Target: a bacterial type II toxin-antitoxin system toxin of the RelE/ParE family.

Target sequence: MRLEITEPAEKDLADLDKTGRRIKVALDRLLTYPQAVDLKKLQGSPERWRLRVGDWRVILRLDRGQGVLYVLRIRHRREAYR

Starting nanobody, numbered sequentially along the chain: QVQLQESGGGLVQAGGSLRLSCAASGRTISTYAMGWFRKAPGKEREFVAAINWNGGNTYYADSVKGRFAFSRDNAKNTVYLQMNSLKPEDTAVYYCVASELKFFLSNSESLYEYWGQGTQVTVSS

All structures and binding effects described here come from computer modelling, not from measurement.

## Mutant 1: position 113

Q: What does Glu113→Asp, in the nanobody's CDR3 loop, do to predicted binding?

A: The mutant ranks better and becomes the running best. Glu113 only grazes the target's Lys24, whereas Asp113 forms a salt bridge with it, suggesting that the shorter side chain places the same charge more favorably. That apparently outweighs some losses nearby: the binder's Ser108 gives up its hydrogen bond to the target's Glu10, and Ser110 and Leu111 lose contacts with Lys24.

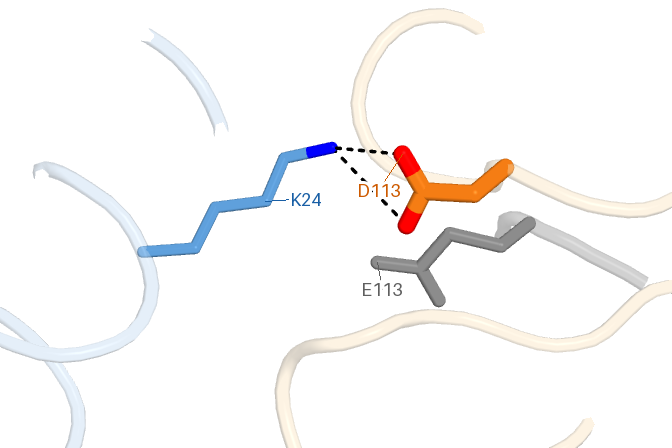
Glu113→Asp beside the target's Lys24, with the old side chain in gray, the new one in orange and the target in blue. The close-ups each come from a single predicted structure, whose polar contacts are dashed; only those that persist from model to model count as bonds in the text.

## Mutant 2: position 104

Q: With Asp113 in place, how does Phe104→Ile in CDR3 fare?

A: Predicted binding is weaker, so Phe104 stays. Its ring lies against a largely hydrophobic target patch made of Met1, Leu3, Leu27, Asp28, Leu31 and Leu69. Isoleucine is smaller and may cover this patch less fully in the present loop, although the model gives no reliable placement from which to judge.

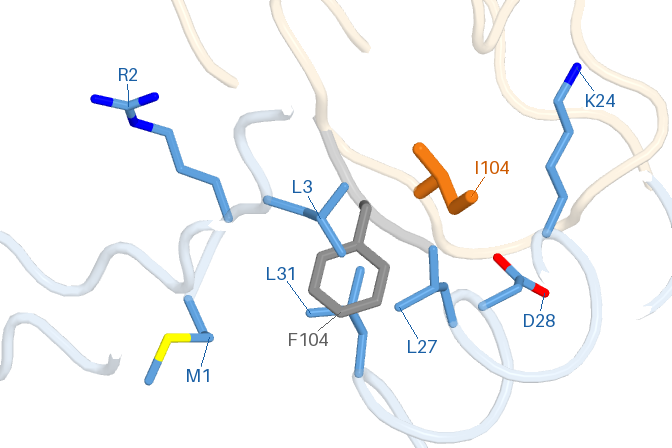
Phe104→Ile among target residues including Met1, Leu3, Leu27, Asp28 and Leu31.

## Mutant 3: position 104

Q: How does Phe104→Leu compare with the running best?

A: It ranks worse and is dropped. Leucine branches farther from the backbone than isoleucine, but it also lacks the broad ring that reaches the target's Met1 and Leu69. The bound arrangement is uncertain, so the tentative reading is that hydrophobicity alone cannot replace phenylalanine in this loop.

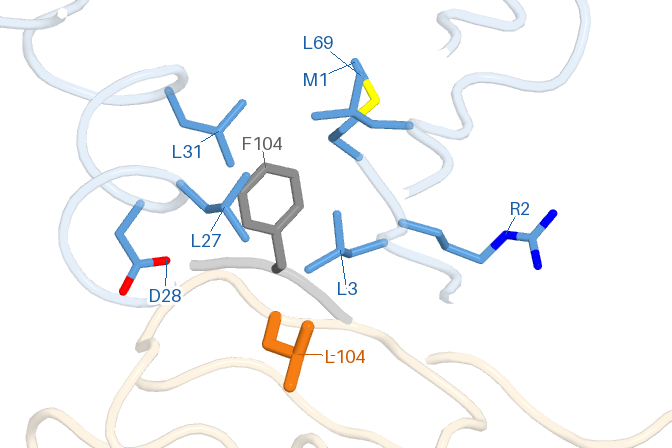
Phe104→Leu laid onto the earlier design's pose, near the target's Met1, Leu3, Leu27, Leu31 and Leu69.

## Mutant 4: positions 110 and 111

Q: What follows from Ser110→Asp/Leu111→Asp in CDR3?

A: The pair is predicted to impair binding severely and is not kept. In the running best, Ser110 sits against the target's Glu10, and Leu111 rests on its Leu3 and Ile5. The mutant cannot be placed with confidence, but either substitution could hurt: one brings an acid next to another acid, and the other puts a charge on a hydrophobic surface.

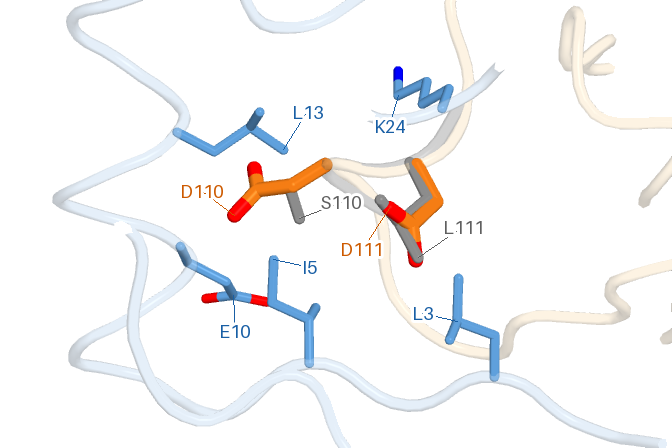
Ser110→Asp/Leu111→Asp overlaid on the earlier pose, with the target's Leu3, Ile5, Glu10, Leu13 and Lys24.

## Mutant 5: positions 101, 104 and 113

Q: Where does the CDR3 combination Leu101→Met/Phe104→Tyr/Asp113→Ile rank?

A: It ranks far worse, leaving the running best unchanged. Leu101 normally touches the target's Leu3 and Lys24, and methionine is a more flexible replacement. Tyr104 brings a hydroxyl to the hydrophobic patch, while Ile113 cannot form the salt bridge to Lys24. With no dependable model of the complex, the blame cannot be divided.

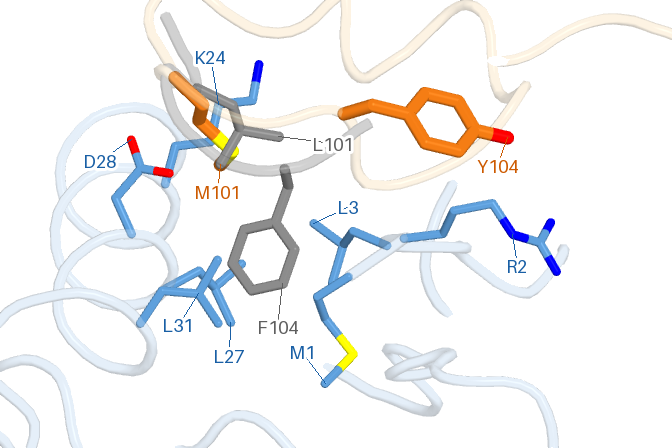
Leu101→Met/Phe104→Tyr from this mutant, set on the earlier pose near the target's Leu3, Lys24, Leu27, Asp28 and Leu31.

## Mutant 6: positions 101 and 104

Q: What is the outcome of Leu101→Arg/Phe104→Tyr?

A: This mutant is predicted to bind far worse and is discarded. Arginine replaces a nonpolar contact with a positive charge close to the target's Lys24, which may repel it. The tyrosine hydroxyl may also be costly to bury among the target's leucines. Neither substitution is tested alone, and the mutant's position on the target is unresolved.

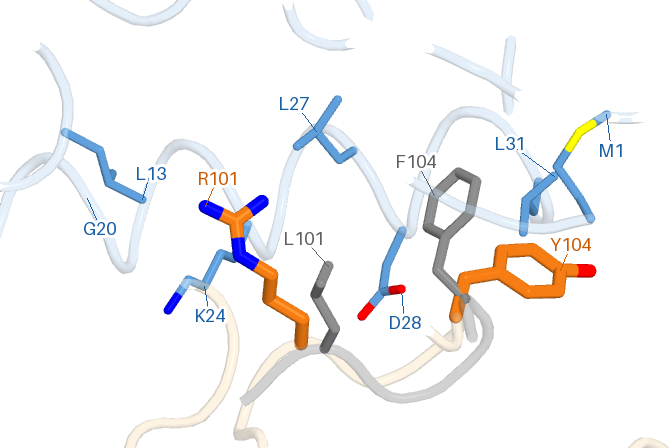
Leu101→Arg/Phe104→Tyr placed on the earlier pose, with target residues including Met1, Lys24, Leu27, Asp28 and Leu31.

## Mutant 7: position 111

Q: What happens with Leu111→Ser alone?

A: Predicted binding is much weaker, and leucine is retained. Serine is too small and polar to reproduce its packing against the target's Leu3 and Ile5, and no clear binding mode emerges. Since serine is uncharged, losing hydrophobic bulk here seems sufficient to do harm, which may also help explain mutant 4.

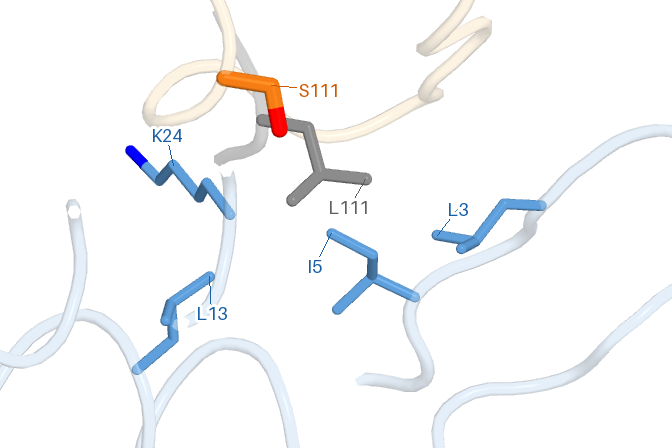
Leu111→Ser beside the target's Leu3, Ile5, Leu13 and Lys24.

## Mutant 8: positions 59 and 108

Q: How does Tyr59→Phe/Ser108→Arg, spanning CDR2 and CDR3, perform?

A: It ranks far worse and is set aside. Tyr59 lies against the target's Arg2 and hydrogen-bonds to it, but phenylalanine lacks the hydroxyl. Ser108 hydrogen-bonds to the backbone of the target's Ile5, a close approach that bulky arginine may not manage. Both explanations are plausible, and the modelled complex is too uncertain to choose between them.

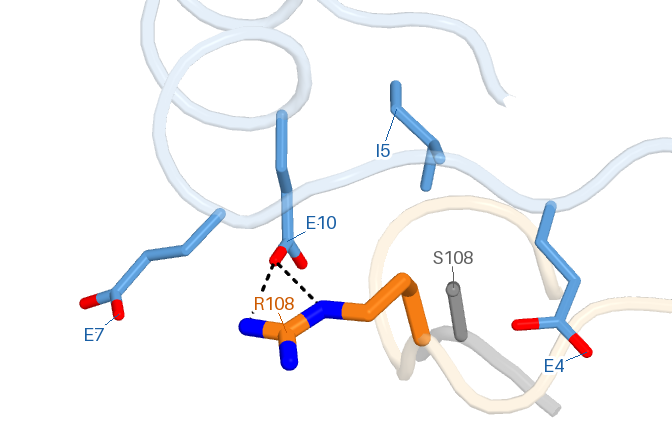
Ser108→Arg from this mutant, near the target's Glu4, Ile5, Glu7 and Glu10.

## Mutant 9: position 102

Q: What effect does Lys102→Leu have in CDR3?

A: The substitution is predicted to be highly damaging, so Lys102 remains. Its hydrogen bond to the target's Asp28 uses the backbone, which leucine also has, so the contacts do not explain the result. Lysine may offer a longer-range attraction to Asp28 or support the loop's shape, but the mutant yields no trustworthy structure to check.

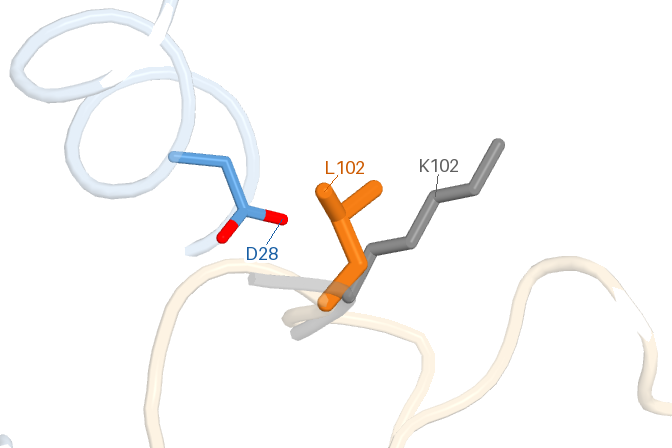
Lys102→Leu superimposed on the earlier pose, next to the target's Asp28.

## Mutant 10: positions 102, 106 and 111

Q: How does the CDR3 mutant Lys102→Asn/Ser106→Ile/Leu111→Glu compare?

A: It ranks far below the running best and goes no further. Asn102 removes the positive charge near the target's Asp28, and Ile106 lacks the hydroxyl with which serine can bond to the backbone of the target's Leu3. Glu111 puts an acid where leucine covers Leu3 and Ile5. Any of these could contribute, and the model does not settle on a complex.

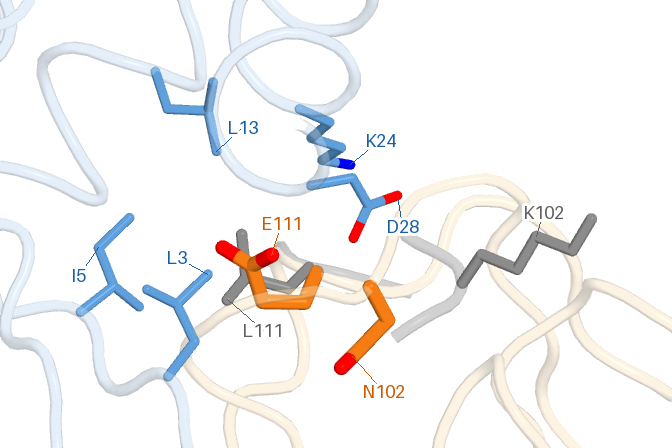
Lys102→Asn/Leu111→Glu from this mutant, laid onto the earlier pose with the target's Leu3, Ile5, Lys24 and Asp28.

## Mutant 11: position 100

Q: What does the charge reversal Glu100→Arg do in CDR3?

A: It is predicted to impair binding and is not adopted. Glu100 rests against the target's Arg21, with which it forms a salt bridge in the starting design. Arginine would face a like charge there, so repulsion is a reasonable inference, though the new contacts cannot be read reliably.

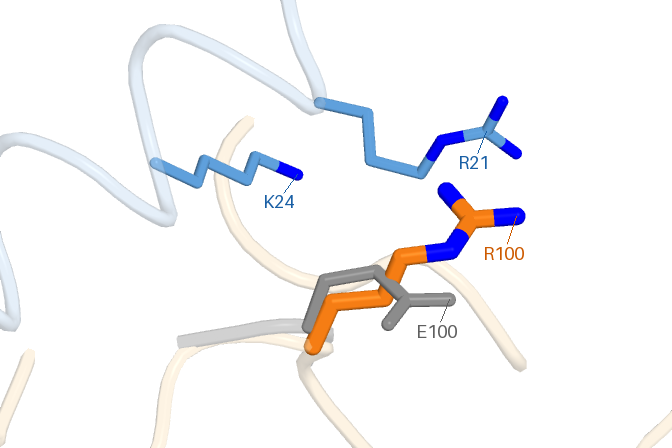
Glu100→Arg near the target's Arg21 and Lys24.

## Mutant 12: positions 100, 104 and 108

Q: What is predicted for Glu100→Asp/Phe104→Tyr/Ser108→Asp?

A: The mutant is predicted to bind far worse and is rejected. Asp100 keeps its charge but has less reach toward the target's Arg21. Asp108 replaces the serine that bonds to the backbone of the target's Ile5 and adds an acid near Glu10. The placement is again doubtful. Every mutant with Tyr104 has ranked far worse, but always alongside other substitutions, so tyrosine is only a suspect.

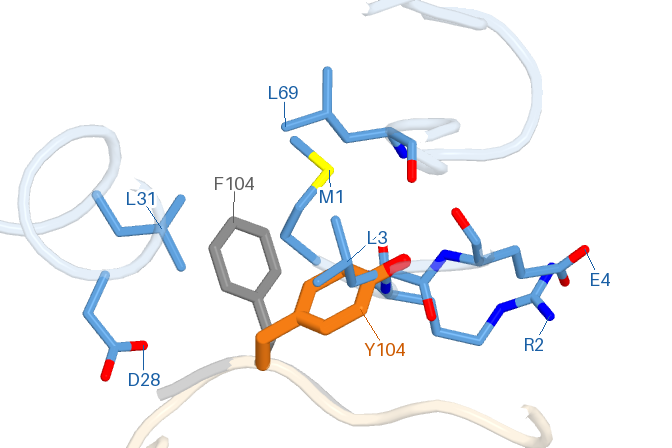
Phe104→Tyr from this mutant, overlaid on the earlier pose near the target's Met1, Leu3, Asp28, Leu31 and Leu69.

## Mutant 13: positions 104 and 107

Q: How does Phe104→Ile/Asn107→Pro in CDR3 fare?

A: It ranks far better, and both substitutions join Asp113 in the running best. Ile104 contacts the target's Asp28 and Leu31 and makes a backbone hydrogen bond to Asp28, covering less of the patch than phenylalanine did. Pro107 rests on the target's Glu4, where asparagine only brushed Leu3 and Glu4.

The surrounding contacts shift too. The binder's Leu101, Phe103 and Leu105 gain contacts with the target's Val25, Tyr33 and Arg2, respectively. Meanwhile, Leu101 and Leu111 leave Leu3, and the salt bridge from Asp113 to Lys24 disappears.

Ile104 alone ranks worse in mutant 2, so adding Pro107 makes the difference. Proline restricts the backbone and may hold the loop in a shape that suits isoleucine. Whether it would also help alongside Phe104 is untested.

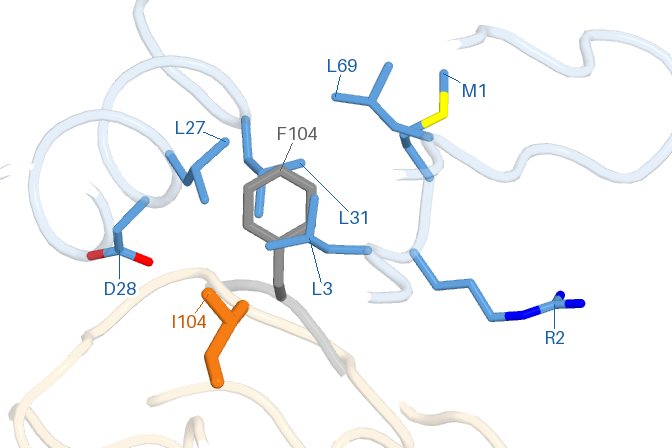
Phe104→Ile from this mutant, among the target's Met1, Leu3, Leu27, Asp28, Leu31 and Leu69.

## Mutant 14: positions 53, 99 and 111

Q: On this new background, what comes of Trp53→Gly/Ser99→Asn/Leu111→Ile?

A: Predicted binding is stronger, and all three substitutions are carried forward. Position 53, in CDR2, has no consistent target contact before or after. Asn99, in CDR3, just reaches the target's Lys24, which serine did not steadily touch. Ile111 keeps leucine's hydrophobic contact with the target's Ile5 but not the one with Lys24.

Elsewhere, Ile104 now reaches the target's Leu3 and Leu27, and Asp113 regains its salt bridge to Lys24. Glu100 loses a salt bridge to Arg21, and Phe103 leaves Tyr33. Fuller packing around Ile104 and the restored charge pair may explain the gain, but no single substitution can be credited.

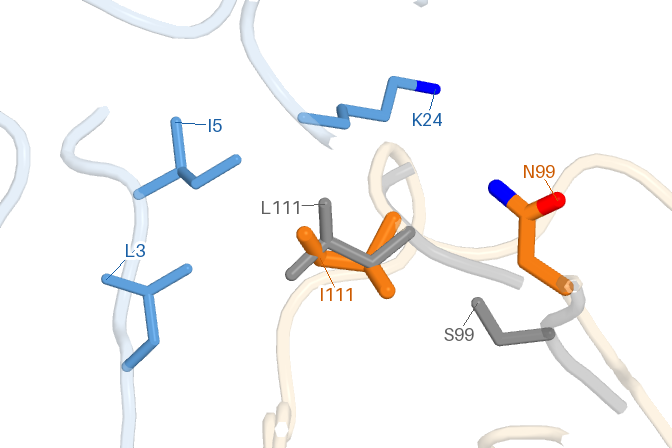
Ser99→Asn/Leu111→Ile from this mutant, with the target's Leu3, Ile5 and Lys24.

## Mutant 15: position 59

Q: What is the effect of Tyr59→Glu in CDR2?

A: It is predicted to be very damaging, so Tyr59 stays. Glutamate still touches the target's Arg2, but the hydrogen bond is lost and no salt bridge replaces it. Tyrosine's ring and well-placed hydroxyl seem to suit this arginine better than an opposite charge does.

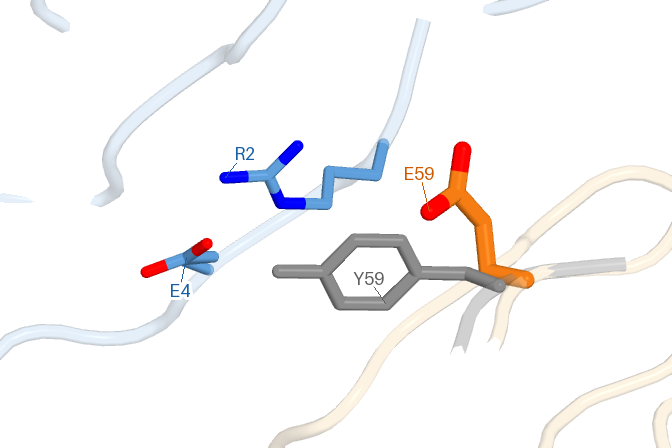
Tyr59→Glu beside the target's Arg2 and Glu4.

## Mutant 16: positions 101 and 108

Q: Where does Leu101→Tyr/Ser108→Asp rank?

A: It ranks far worse, and the running best stands. Leu101 fits against the target's Lys24, Val25 and Asp28, where tyrosine may be too large. Ser108 touches the target's Ile5 and bonds to its backbone, a role poorly suited to a charged aspartate. Without a credible bound structure or separate tests, either could be responsible.

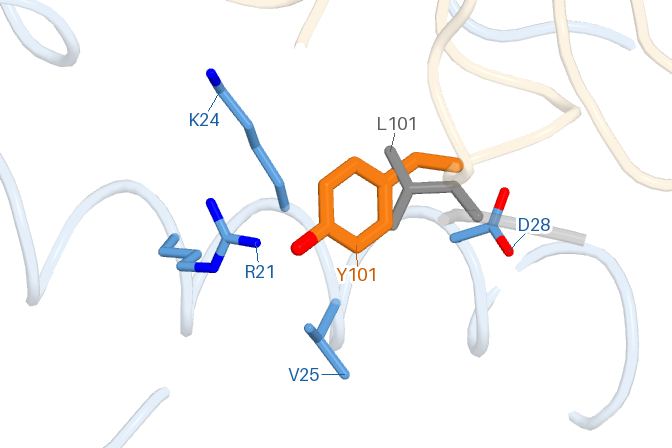
Leu101→Tyr from this mutant, near the target's Arg21, Lys24, Val25 and Asp28.

## The overall best design

Mutant 14 is the overall best. It carries Trp53→Gly/Ser99→Asn/Phe104→Ile/Asn107→Pro/Leu111→Ile/Glu113→Asp, ranks far better than the start and has a confidently predicted interface.

Final sequence: QVQLQESGGGLVQAGGSLRLSCAASGRTISTYAMGWFRKAPGKEREFVAAINGNGGNTYYADSVKGRFAFSRDNAKNTVYLQMNSLKPEDTAVYYCVANELKFILSPSESIYDYWGQGTQVTVSS

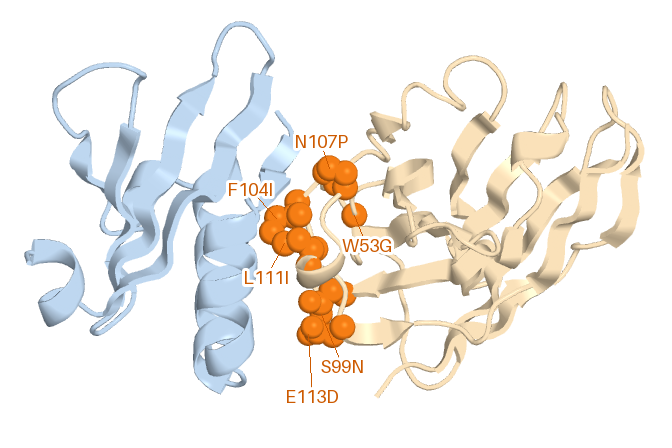
The whole final complex, with the target in pale blue, the binder in pale orange and the side chains that differ from the start as orange spheres.

## What this target wants

The predictions favor a CDR3 that follows the target's first strand and covers the neighboring helix. Along the strand, the binder's Leu105 pairs backbone to backbone with Leu3, the small, polar Ser106 and Ser108 bond to the backbones of Leu3 and Ile5, and Pro107 rests on Glu4. On the helix, the backbones of binder residues 102 to 104 bond to Asp28.

Hydrophobic side chains are favored at the center: Leu101 against the target's Lys24 and Val25, Phe103 against Asp28 and Thr32, Ile104 against Leu3, Leu27 and Leu31, and leucine or isoleucine at 111 against Ile5. Isoleucine at 104 is favored only in the company of Pro107. Around this center, the best design pairs Tyr59 with the target's Arg2, Ser110 with Glu10 and Asp113 with Lys24, and it retains Lys102.

The single substitutions argue against serine at 111, glutamate at 59, leucine at 102, arginine at 100, and a smaller aliphatic residue at 104 in the original loop. Less certainly, since they appear only in combinations, the predictions also disfavor tyrosine at 104, replacements for Leu101 or Ser106, and charges at 108, 110 or 111.